# A minibinder against a bacterial methyltransferase-domain protein

The target was a bacterial methyltransferase type 11 domain-containing protein, with this sequence: MKNSTSRFSDRVDNYIKYRPDYPTQVLETLKTNCGLSSDSLIADIGSGTGISTRLFLDNQNTVYAIEPNAEMRQAAENFFKDNPHFHSVNATAEETHLPGDLFDFVIAGQAFHWFDQKQAKLEFQRILKPQSWVVLLWNERKVDTTLFLVAYEKMLLDFATDYKEVNHTQISHEDFARFFDPHPLHTHTLPNSQTFDFESLKGRLLSSSYCPNEGQPGYEPMMKRLQDIFEEHQTEGSVLFEYDTTLYFGHLK

The starting design was a 64-residue minibinder: MSDWDLSPAEREEMRRLMSLAGFEGDANPRSFIRAARLARRRNPAVYREMQSSRFGIFLYLFFD

In silico complex, binder last:
């Protein structure tokens, strides 16, 4: 956390350290509704540092993780280097180079908004077996369910100069439904959470694109507000971030 | 955290990618995201290069 370590590459490490996992109940939902088993072959598209990949590797699935960004891909490769079921692929959602008609599941976690949806849909259709599943995972931080979260959200609105503008471009339910059309869209929402002490809460905020950099006018007031919020709302040294994790799933063929 | 303090070399590379996407402006993460949206619509090859670049992480940082 020294100024000499405030380089671009450190952001990948902070992203890994402070971003939420997906709840294990995602697996139970997919087992119940989609027939997921340990034999299911998974393509994880836009896999990033491997948050969703880990979920399925822990279920003993073979996972092909598709990630074009070298730093994110290398982080996942390092993390999973001893797992023979992990296969790292330097490709995009639109051109995966995977064999056709092979996969039981195409998974995308927090990545759908960056796909060329038309081309990605064609590619997903190509690699999936008939009657197989696409599952789009979406973590969405709750902003008003506790007094802590209300105060945190107000801090973002007060100090993050384009926070509202960044959020207005979020993918809607209609966008998800259109992707699956003419097949039905199914949804299932699960609770998810993270516990933070002050150091990790600060780290989580600093990993956000809308947080001012150290040395900018808004930085010190924002950090002071964060400390005040933490001191007021912490229980036994911690605060809780709550999320809704939504599965958007269906067939494409 | 000042992880977004890009070096001059990083800014120059970001500007190169943004220029390929047809975006004019200062090189910063938000402008990179805007340029990527433009490239996604207009130039798949450039978009793929932007996704593959070290700056592709900004596409993930958009969400909390």
């Amino acid at each position: 956390m020294k100024n000499s370590t405030s380089r671009f590459s450190d952001r990948v490490d902070n992203y890994i350290k402070y971003r939420p996992d997906y709840p294990t109940q995602v697996l139970e939902t997919l087992k119940t509704n989609c027939g997921l088993s340990s034999d299911s072959l998974i393509a994880d598209i836009g896999s990033g540092t491997g948050i969703s990949t880990r979920l399925f590797l822990d279920n003993q699935n073979t996972v092909y993780a598709i990630e074009p960004n070298a730093e994110m891909r290398q982080a996942a490769e390092n993390f999973f280097k001893d797992n023979p079921h992990f296969h790292s692929v330097n490709a995009t959602a639109e051109e995966t180079h995977l064999p056709g008609d092979l996969f039981d599941f195409v998974i995308a976690g927090q990545a759908f908004h960056w796909f060329d949806q038309k081309q990605a849909k064609l590619e997903f259709q190509r690699i999936l077996k008939p009657q197989s599943w696409v599952v789009l995972l979406w973590n969405e931080r709750k902003v008003d369910t506790t007094l802590f979260l209300v105060a945190y959200e107000k801090m973002l609105l007060d100090f993050a100069t384009d926070y509202k503008e960044v959020n207005h471009t979020q993918i809607s339910h209609e966008d998800f439904a259109r992707f699956f059309d003419p097949h039905p869209l199914h949804t299932h929402t699960l609770p998810n959470s993270q516990t933070f002490d002050f150091e990790s809460l600060k780290g989580r905020l600093l990993s956000s694109s809308y947080c001012p950099n150290e040395g900018q006018p808004g930085y010190e007031p924002m950090m002071k507000r964060l400390q005040d919020i933490f001191e007021e709302h912490q229980t036994e040294g911690s605060v809780l971030f709550e999320y809704d994790t939504t599965l958007y799933f269906g067939h494409l063929k | 955290m000042s992880d977004w303090d890009l070096s001059p070399a990083e800014r120059e590379e970001m500007r190169r990618l943004m220029s390929l996407a047809g975006f004019e402006g200062d090189a910063n993460p938000r402008s990179f995201i805007r340029a990527a949206r433009l490239a996604r619509r207009r130039n798949p090859a450039v978009y793929r290069e932007m996704q593959s670049s070290r700056f592709g992480i900004f596409l993930y940082l958009f969400f909390d």

## The site

The binder's fourth helix lay among target F8, V12, Y15, E67 and M72. Its second helix faced target W114, D162 and E165, its N-terminal loop rested near target F8 and R11, and its C-terminal tail reached target R19 and R141. All structures and effects described here came from a prediction model and may not reflect real binding.

Each mutant was made from the running best, initially the starting design, and compared with it. Substitutions always refer to binder residues.

## Helix 4 and the chain ends

The first mutant was E10→D + L59→K. E10 only grazed target F8, while L59 lay against target W114 and hydrogen-bonded to it through the backbone. Recognition of the target was predicted to continue essentially unaltered, and the starting design stayed. The new aspartate held no lasting contact, but K59 kept both interactions, probably because lysine's hydrocarbon stem can cover a ring much as leucine does.

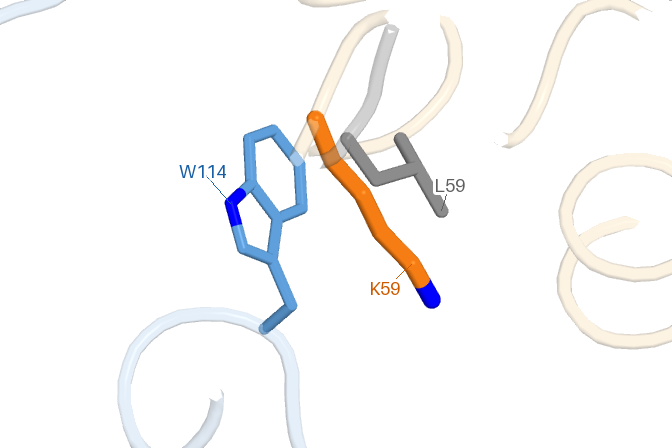
L59→K beside target W114, with the old side chain gray, the new one orange and target residues blue. Throughout, dashed lines are the polar contacts of just the one model drawn; a bond that most other predictions lack is treated as absent in the text.

Next came M1→H + S2→Q + S53→T. M1 brushed target P212 and N213, S2 brushed target R11 and N213, and the backbone of S53 hydrogen-bonded to target N69. The computed verdict was inconsequential, and nothing was kept. H1 and Q2 found no stable partners, while T53 retained the bond, as suits an interaction made by the main chain.

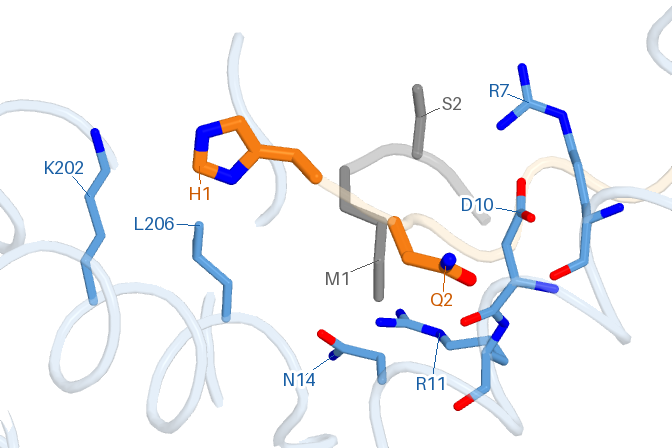
M1→H + S2→Q near target R7, D10, R11 and L206, with the old binder laid onto the new pose.

S2→T + F62→I changed the same lightly engaged serine and a phenylalanine that sat against target W114 and V166. Predicted binding probably persisted unchanged, so the running best stood. T2 remained marginal, and I62 kept target W114 but lost V166, while binder W4 picked up target V12. A smaller hydrophobic residue seemed adequate at position 62.

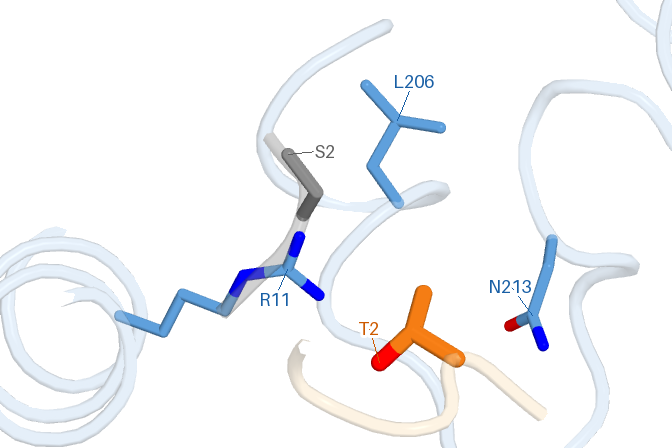
S2→T near target R11, L206 and N213, with the old binder laid onto the new pose.

S2→R + S52→D + F62→W revisited both positions and added S52, which skimmed target P68, N69 and A70. In their presence, modelled binding appeared diminished, and the mutant was dropped. R2 had no persistent contact, D52 stayed peripheral, and W62 touched target V166 and T169 but no longer W114. The larger ring may have fitted poorly, although either new charge could also have contributed.

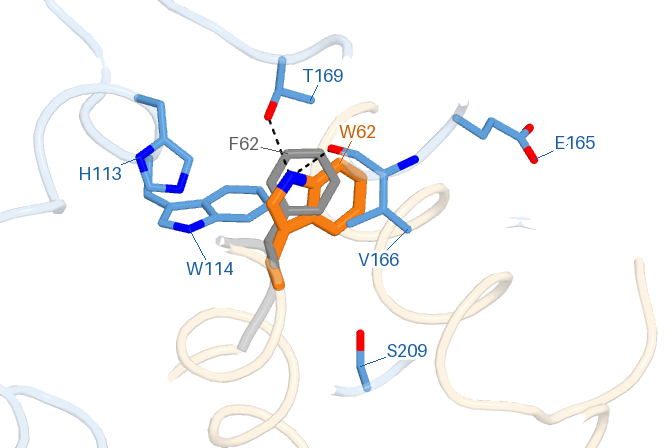
F62→W among target H113, W114, E165, V166, T169 and S209.

G56→Q replaced a helix 4 glycine that made only faint contact with target N69. The predicted change in binding was a decrease, and glycine stayed. The model could not place this mutant reliably, so its contacts offered no explanation. One possibility is that the helix passed too close to the target here to leave room for glutamine.

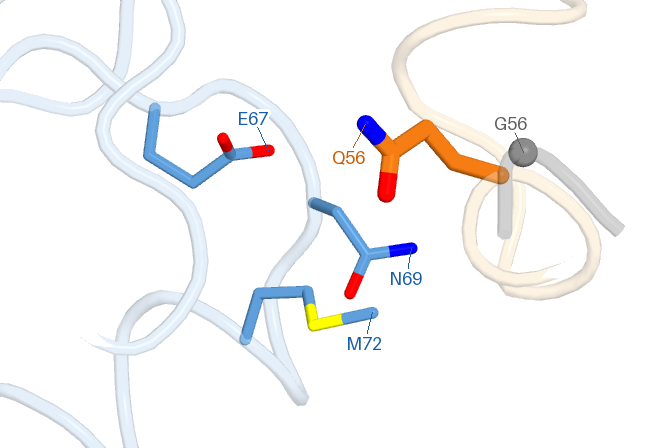
G56→Q near target E67, N69 and M72.

W4→R removed a tryptophan that leaned on target R11. This variant was predicted to bind about as well and was not adopted. R4 held no regular contact, and the binder settled in a different position. Binder E10 gained a salt bridge to target R11, while binder R30 lost its own to target D162. Such exchanges may have offset the missing ring.

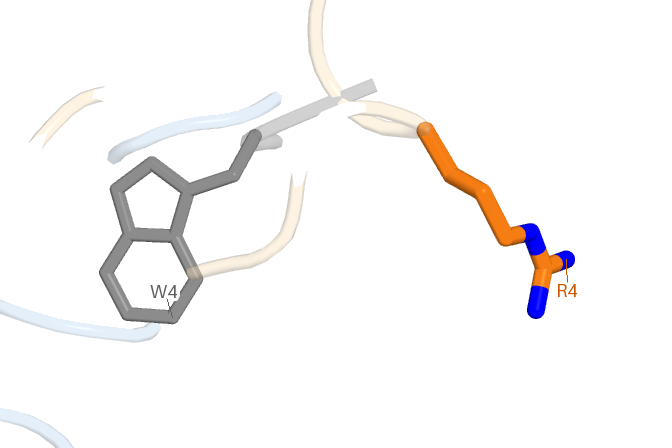
W4→R with the old binder laid onto the new pose and no target residue close enough to draw.

## Around target W114 and F8

L59→F returned to the leucine that covered target W114 and bonded to it through the backbone. Recognition was predicted to improve greatly, and this mutant became the running best. F59 made the same kinds of contact as leucine. Elsewhere, binder Q51 reached target T92 and binder F62 reached target S209, while binder I57 lost target M72. These changes alone hardly explained so large a gain. Plausibly, a flat aromatic ring fitted the tryptophan more closely than either leucine or lysine could.

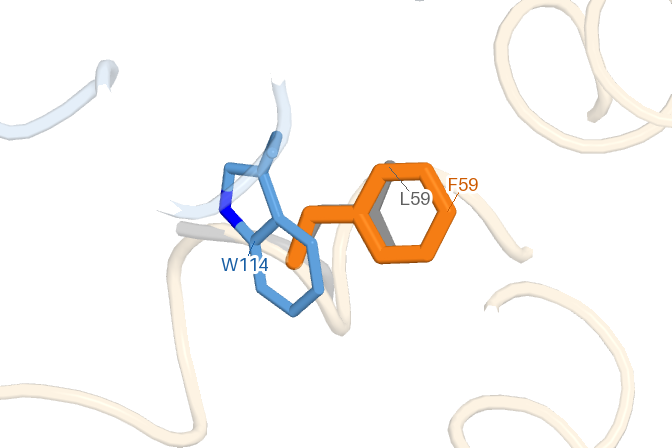
L59→F beside target W114.

R34→V + F55→A altered an arginine salt-bridged to target E165 and a phenylalanine resting on target F8. The computed verdict was neutral, leaving the running best in place. Neither new residue kept a dependable contact, but binder L6 met target F8, and binder W4 and P29 met target S209. Both original interactions seemed dispensable here, perhaps because other residues compensated.

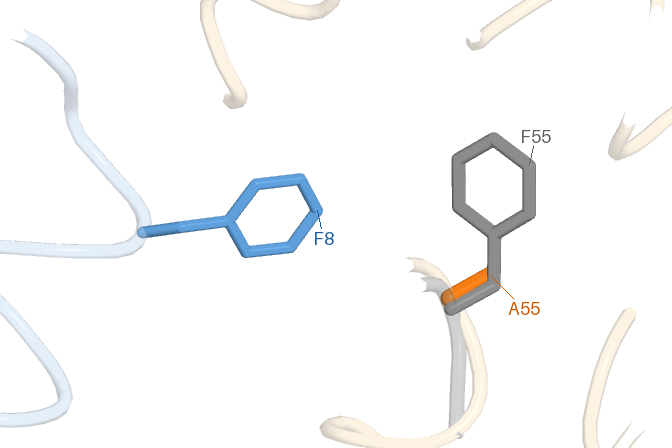
F55→A beside target F8.

The next mutant was R40→S + F59→D + F62→Q. R40 hydrogen-bonded to the backbone of target H113 and F115 and lay against target D116. F59 covered target W114, and F62 touched target V166 and S209. Predicted binding deteriorated sharply, and the set was discarded. No trustworthy placement emerged. Losing the arginine's bonds, putting a carboxylate against tryptophan and removing another hydrophobic ring were all plausible costs, and this mutant could not separate them.

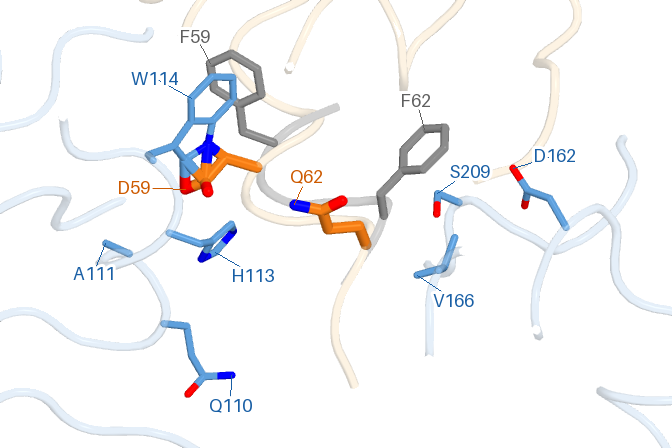
F59→D + F62→Q near target H113, W114, V166 and S209.

R40→W changed only the arginine bonded to the backbone of target H113 and F115. With it, modelled binding appeared greatly diminished, so arginine stayed. W40 touched target H113 but made neither hydrogen bond. The binder moved, gaining some contacts but losing others, including the salt bridge from binder R48 to target E95. Arginine's long side chain can donate hydrogen bonds to several backbone carbonyls at once, an arrangement that a rigid indole probably could not reproduce.

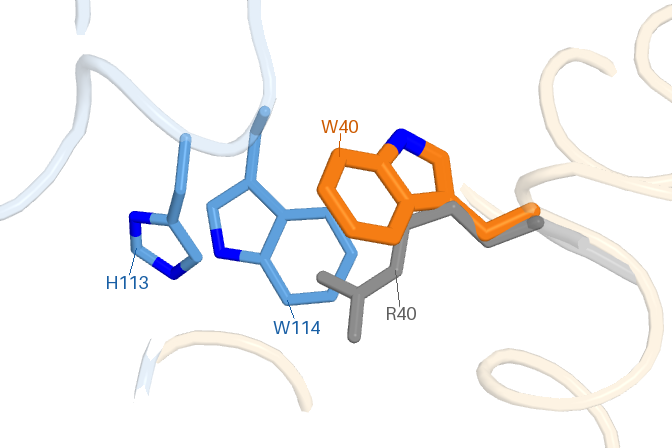
R40→W near target H113 and W114, with the old binder laid onto the new pose.

R40→Y + L61→Q + F63→Y combined that position with two others. L61 lay against target R11 and S209 and made backbone hydrogen bonds with S209. F63 touched target H113 and W114, and its backbone bonded to target R19. The predicted change was a large decrease, and nothing was carried forward. The model gave no dependable arrangement for the complex. Losing R40 might have been enough, given the previous mutant, but the other substitutions could have added to the damage.

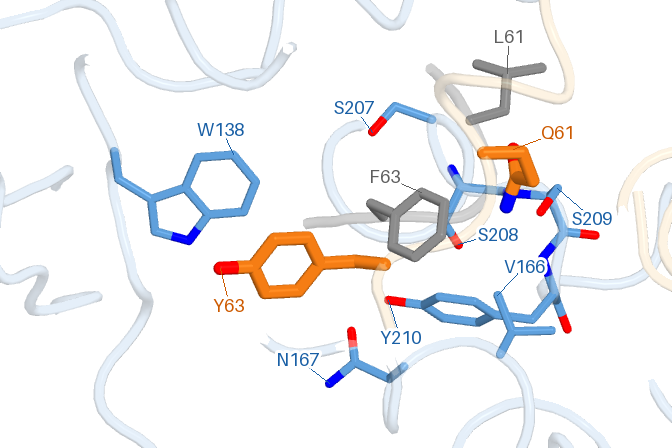
L61→Q + F63→Y near target W138, V166, S209 and Y210, with the variant laid onto the earlier design's pose.

## The N-terminal loop and the pocket by target E67

In the running best, S2 only flanked target Q216, W4 rested on target F8 and R11, and R30 lay against target D162. The variant S2→L + W4→F + R30→T was predicted to bind better and became the running best. L2 settled against target S209 and P212. F4 touched target R7, F8 and R11, with a backbone bond to target N213. T30 hydrogen-bonded to target D162 and touched V166. Leucine may have secured the loop on a nonpolar patch that the polar residues tried at position 2 had left unused, though no substitution here was tested alone.

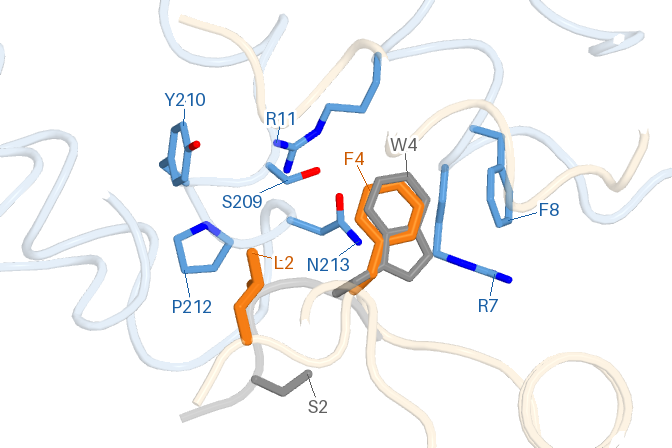
S2→L + W4→F near target R7, F8, R11, S209, P212 and N213.

Y60→W + F63→Q followed. Y60 sat among target Y15, G48, E67 and M72, hydrogen-bonding to E67, while F63 touched target Q110 and bonded through its backbone to target R19. Recognition was expected to improve, and both substitutions entered the running best. W60 preserved the tyrosine's contacts and also reached target G46, S47, Q110 and A111. Q63 kept the R19 bond, added a backbone bond to target Y210, bonded to the backbone of target Q110 and touched H113. The indole probably filled the pocket more completely while glutamine satisfied nearby polar groups, but their shares of the gain remained unknown.

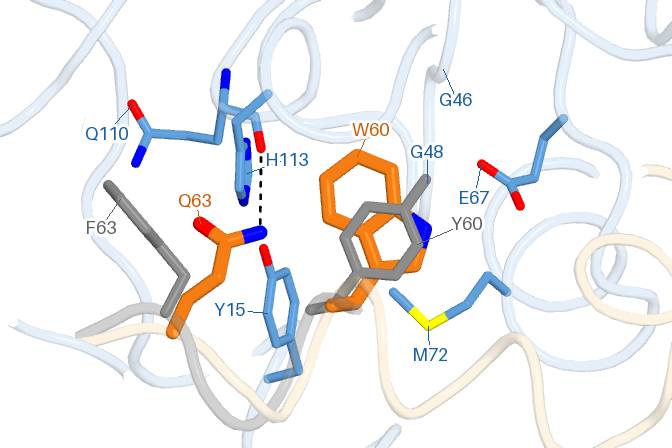
Y60→W + F63→Q among target Y15, G46, G48, E67, M72, Q110 and H113.

## The C-terminal stretch and helix 2

F62→Y added a hydroxyl to the ring lying against target E165 and V166. The modelled effect was negligible, and phenylalanine was retained. Y62 kept only target V166, and binder Q63 lost its contacts with target H113 and Y210. The hydroxyl found no hydrogen-bond partner on the target and apparently offered no advantage.

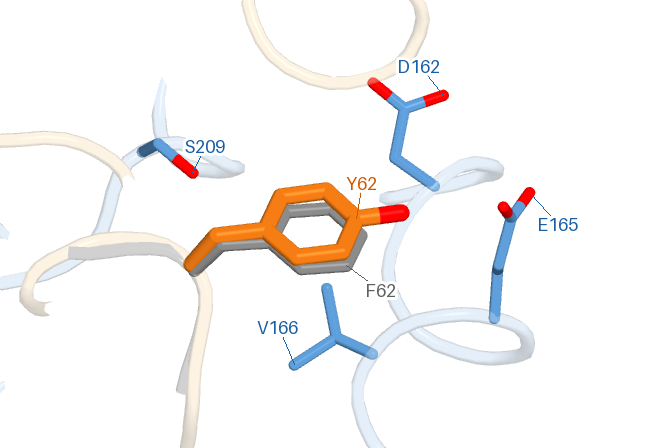
F62→Y near target D162, E165, V166 and S209.

In R54→P + L61→E + Q63→F, the original R54 touched target F8, bonded through its backbone to target N69 and formed a salt bridge with target E71. L61 lay against target R11, S208 and S209, with backbone bonds to S209, and Q63 bonded to target R19, Q110 and Y210. Binding was predicted to weaken severely, and the running best stood. P54 kept only target F8, and F63 only target R19. E61 gained a salt bridge to target R11 and a side-chain bond to S209, but lost the backbone bonds. Proline lacks a backbone NH, and the new salt bridge evidently could not make up for the combined losses.

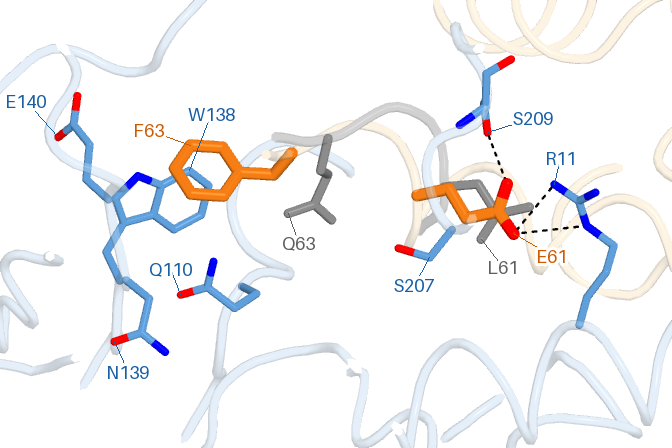
L61→E + Q63→F near target R11, Q110, W138 and S209.

R34→A + S52→N + L61→H changed the arginine paired with target E165, a serine just reaching target P68, and the leucine beside target S209. Modelled binding appeared much diminished, and the mutant was set aside. Its position on the target was too uncertain to read contacts from. Since R34 had been replaced earlier without apparent cost, a polar ring at position 61 was a reasonable suspect, though N52 could not be excluded.

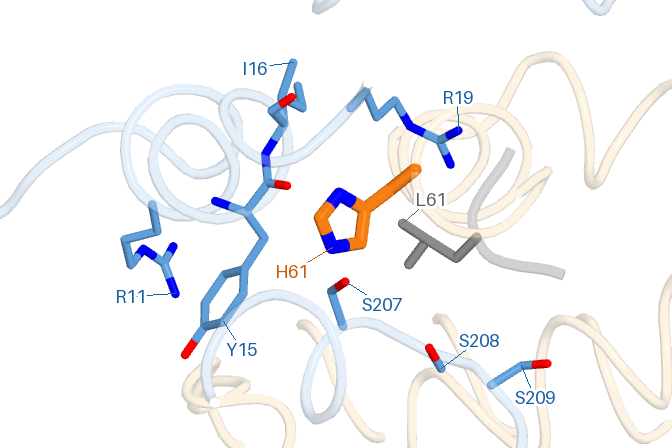
L61→H near target R11, Y15, R19, S208 and S209.

R37→F replaced an arginine that lay along target W114 and formed a salt bridge with target E165. Essentially no change in binding was predicted, so R37 stayed. F37 kept target W114 and traded the salt bridge for contact with target T169. Covering the tryptophan may have mattered more here than charge.

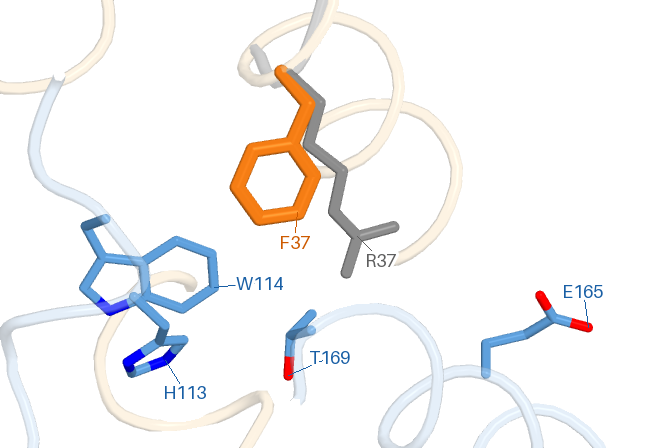
R37→F near target H113, W114, E165 and T169.

## The assembled interface

The overall best design carried S2→L + W4→F + R30→T + L59→F + Y60→W + F63→Q. It was predicted to bind far better than the starting design, with a confidently modelled interface.

Its sequence was: MLDFDLSPAEREEMRRLMSLAGFEGDANPTSFIRAARLARRRNPAVYREMQSSRFGIFFWLFQD

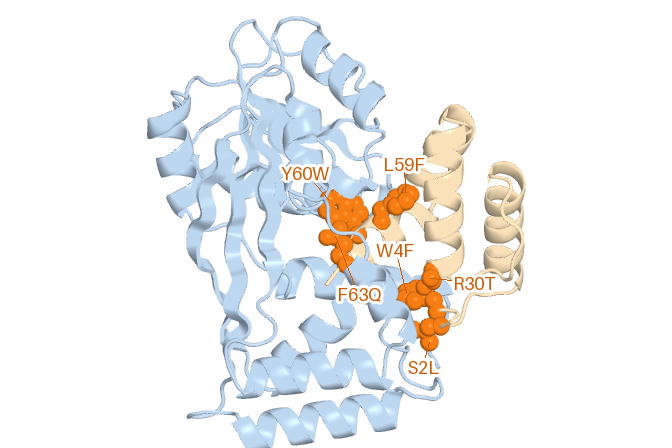
The final complex, with the target pale blue, the binder pale orange and side chains that differ from the start as orange spheres.

## What this target wants

The predictions favored an aromatic ring at binder position 59 against target W114, and arginine at position 40 bonding to the neighboring target backbone. These had the clearest support from single substitutions, along with glycine rather than glutamine at 56.

Favored in combination were tryptophan at 60, filling the pocket and bonding to target E67, and glutamine at 63 beside target Q110. So were leucine at 2 by target P212, phenylalanine at 4 by target F8 and R11, and threonine at 30 by target D162. Positions 34, 37 and 55 looked more forgiving, and position 62 accepted isoleucine or tyrosine.

The predictions argued against replacing R40 or crowding position 56. They also warned, less directly, against aspartate at 59, proline at 54, tryptophan at 62 and polar replacements for L61 beside target S209, each seen only alongside other substitutions.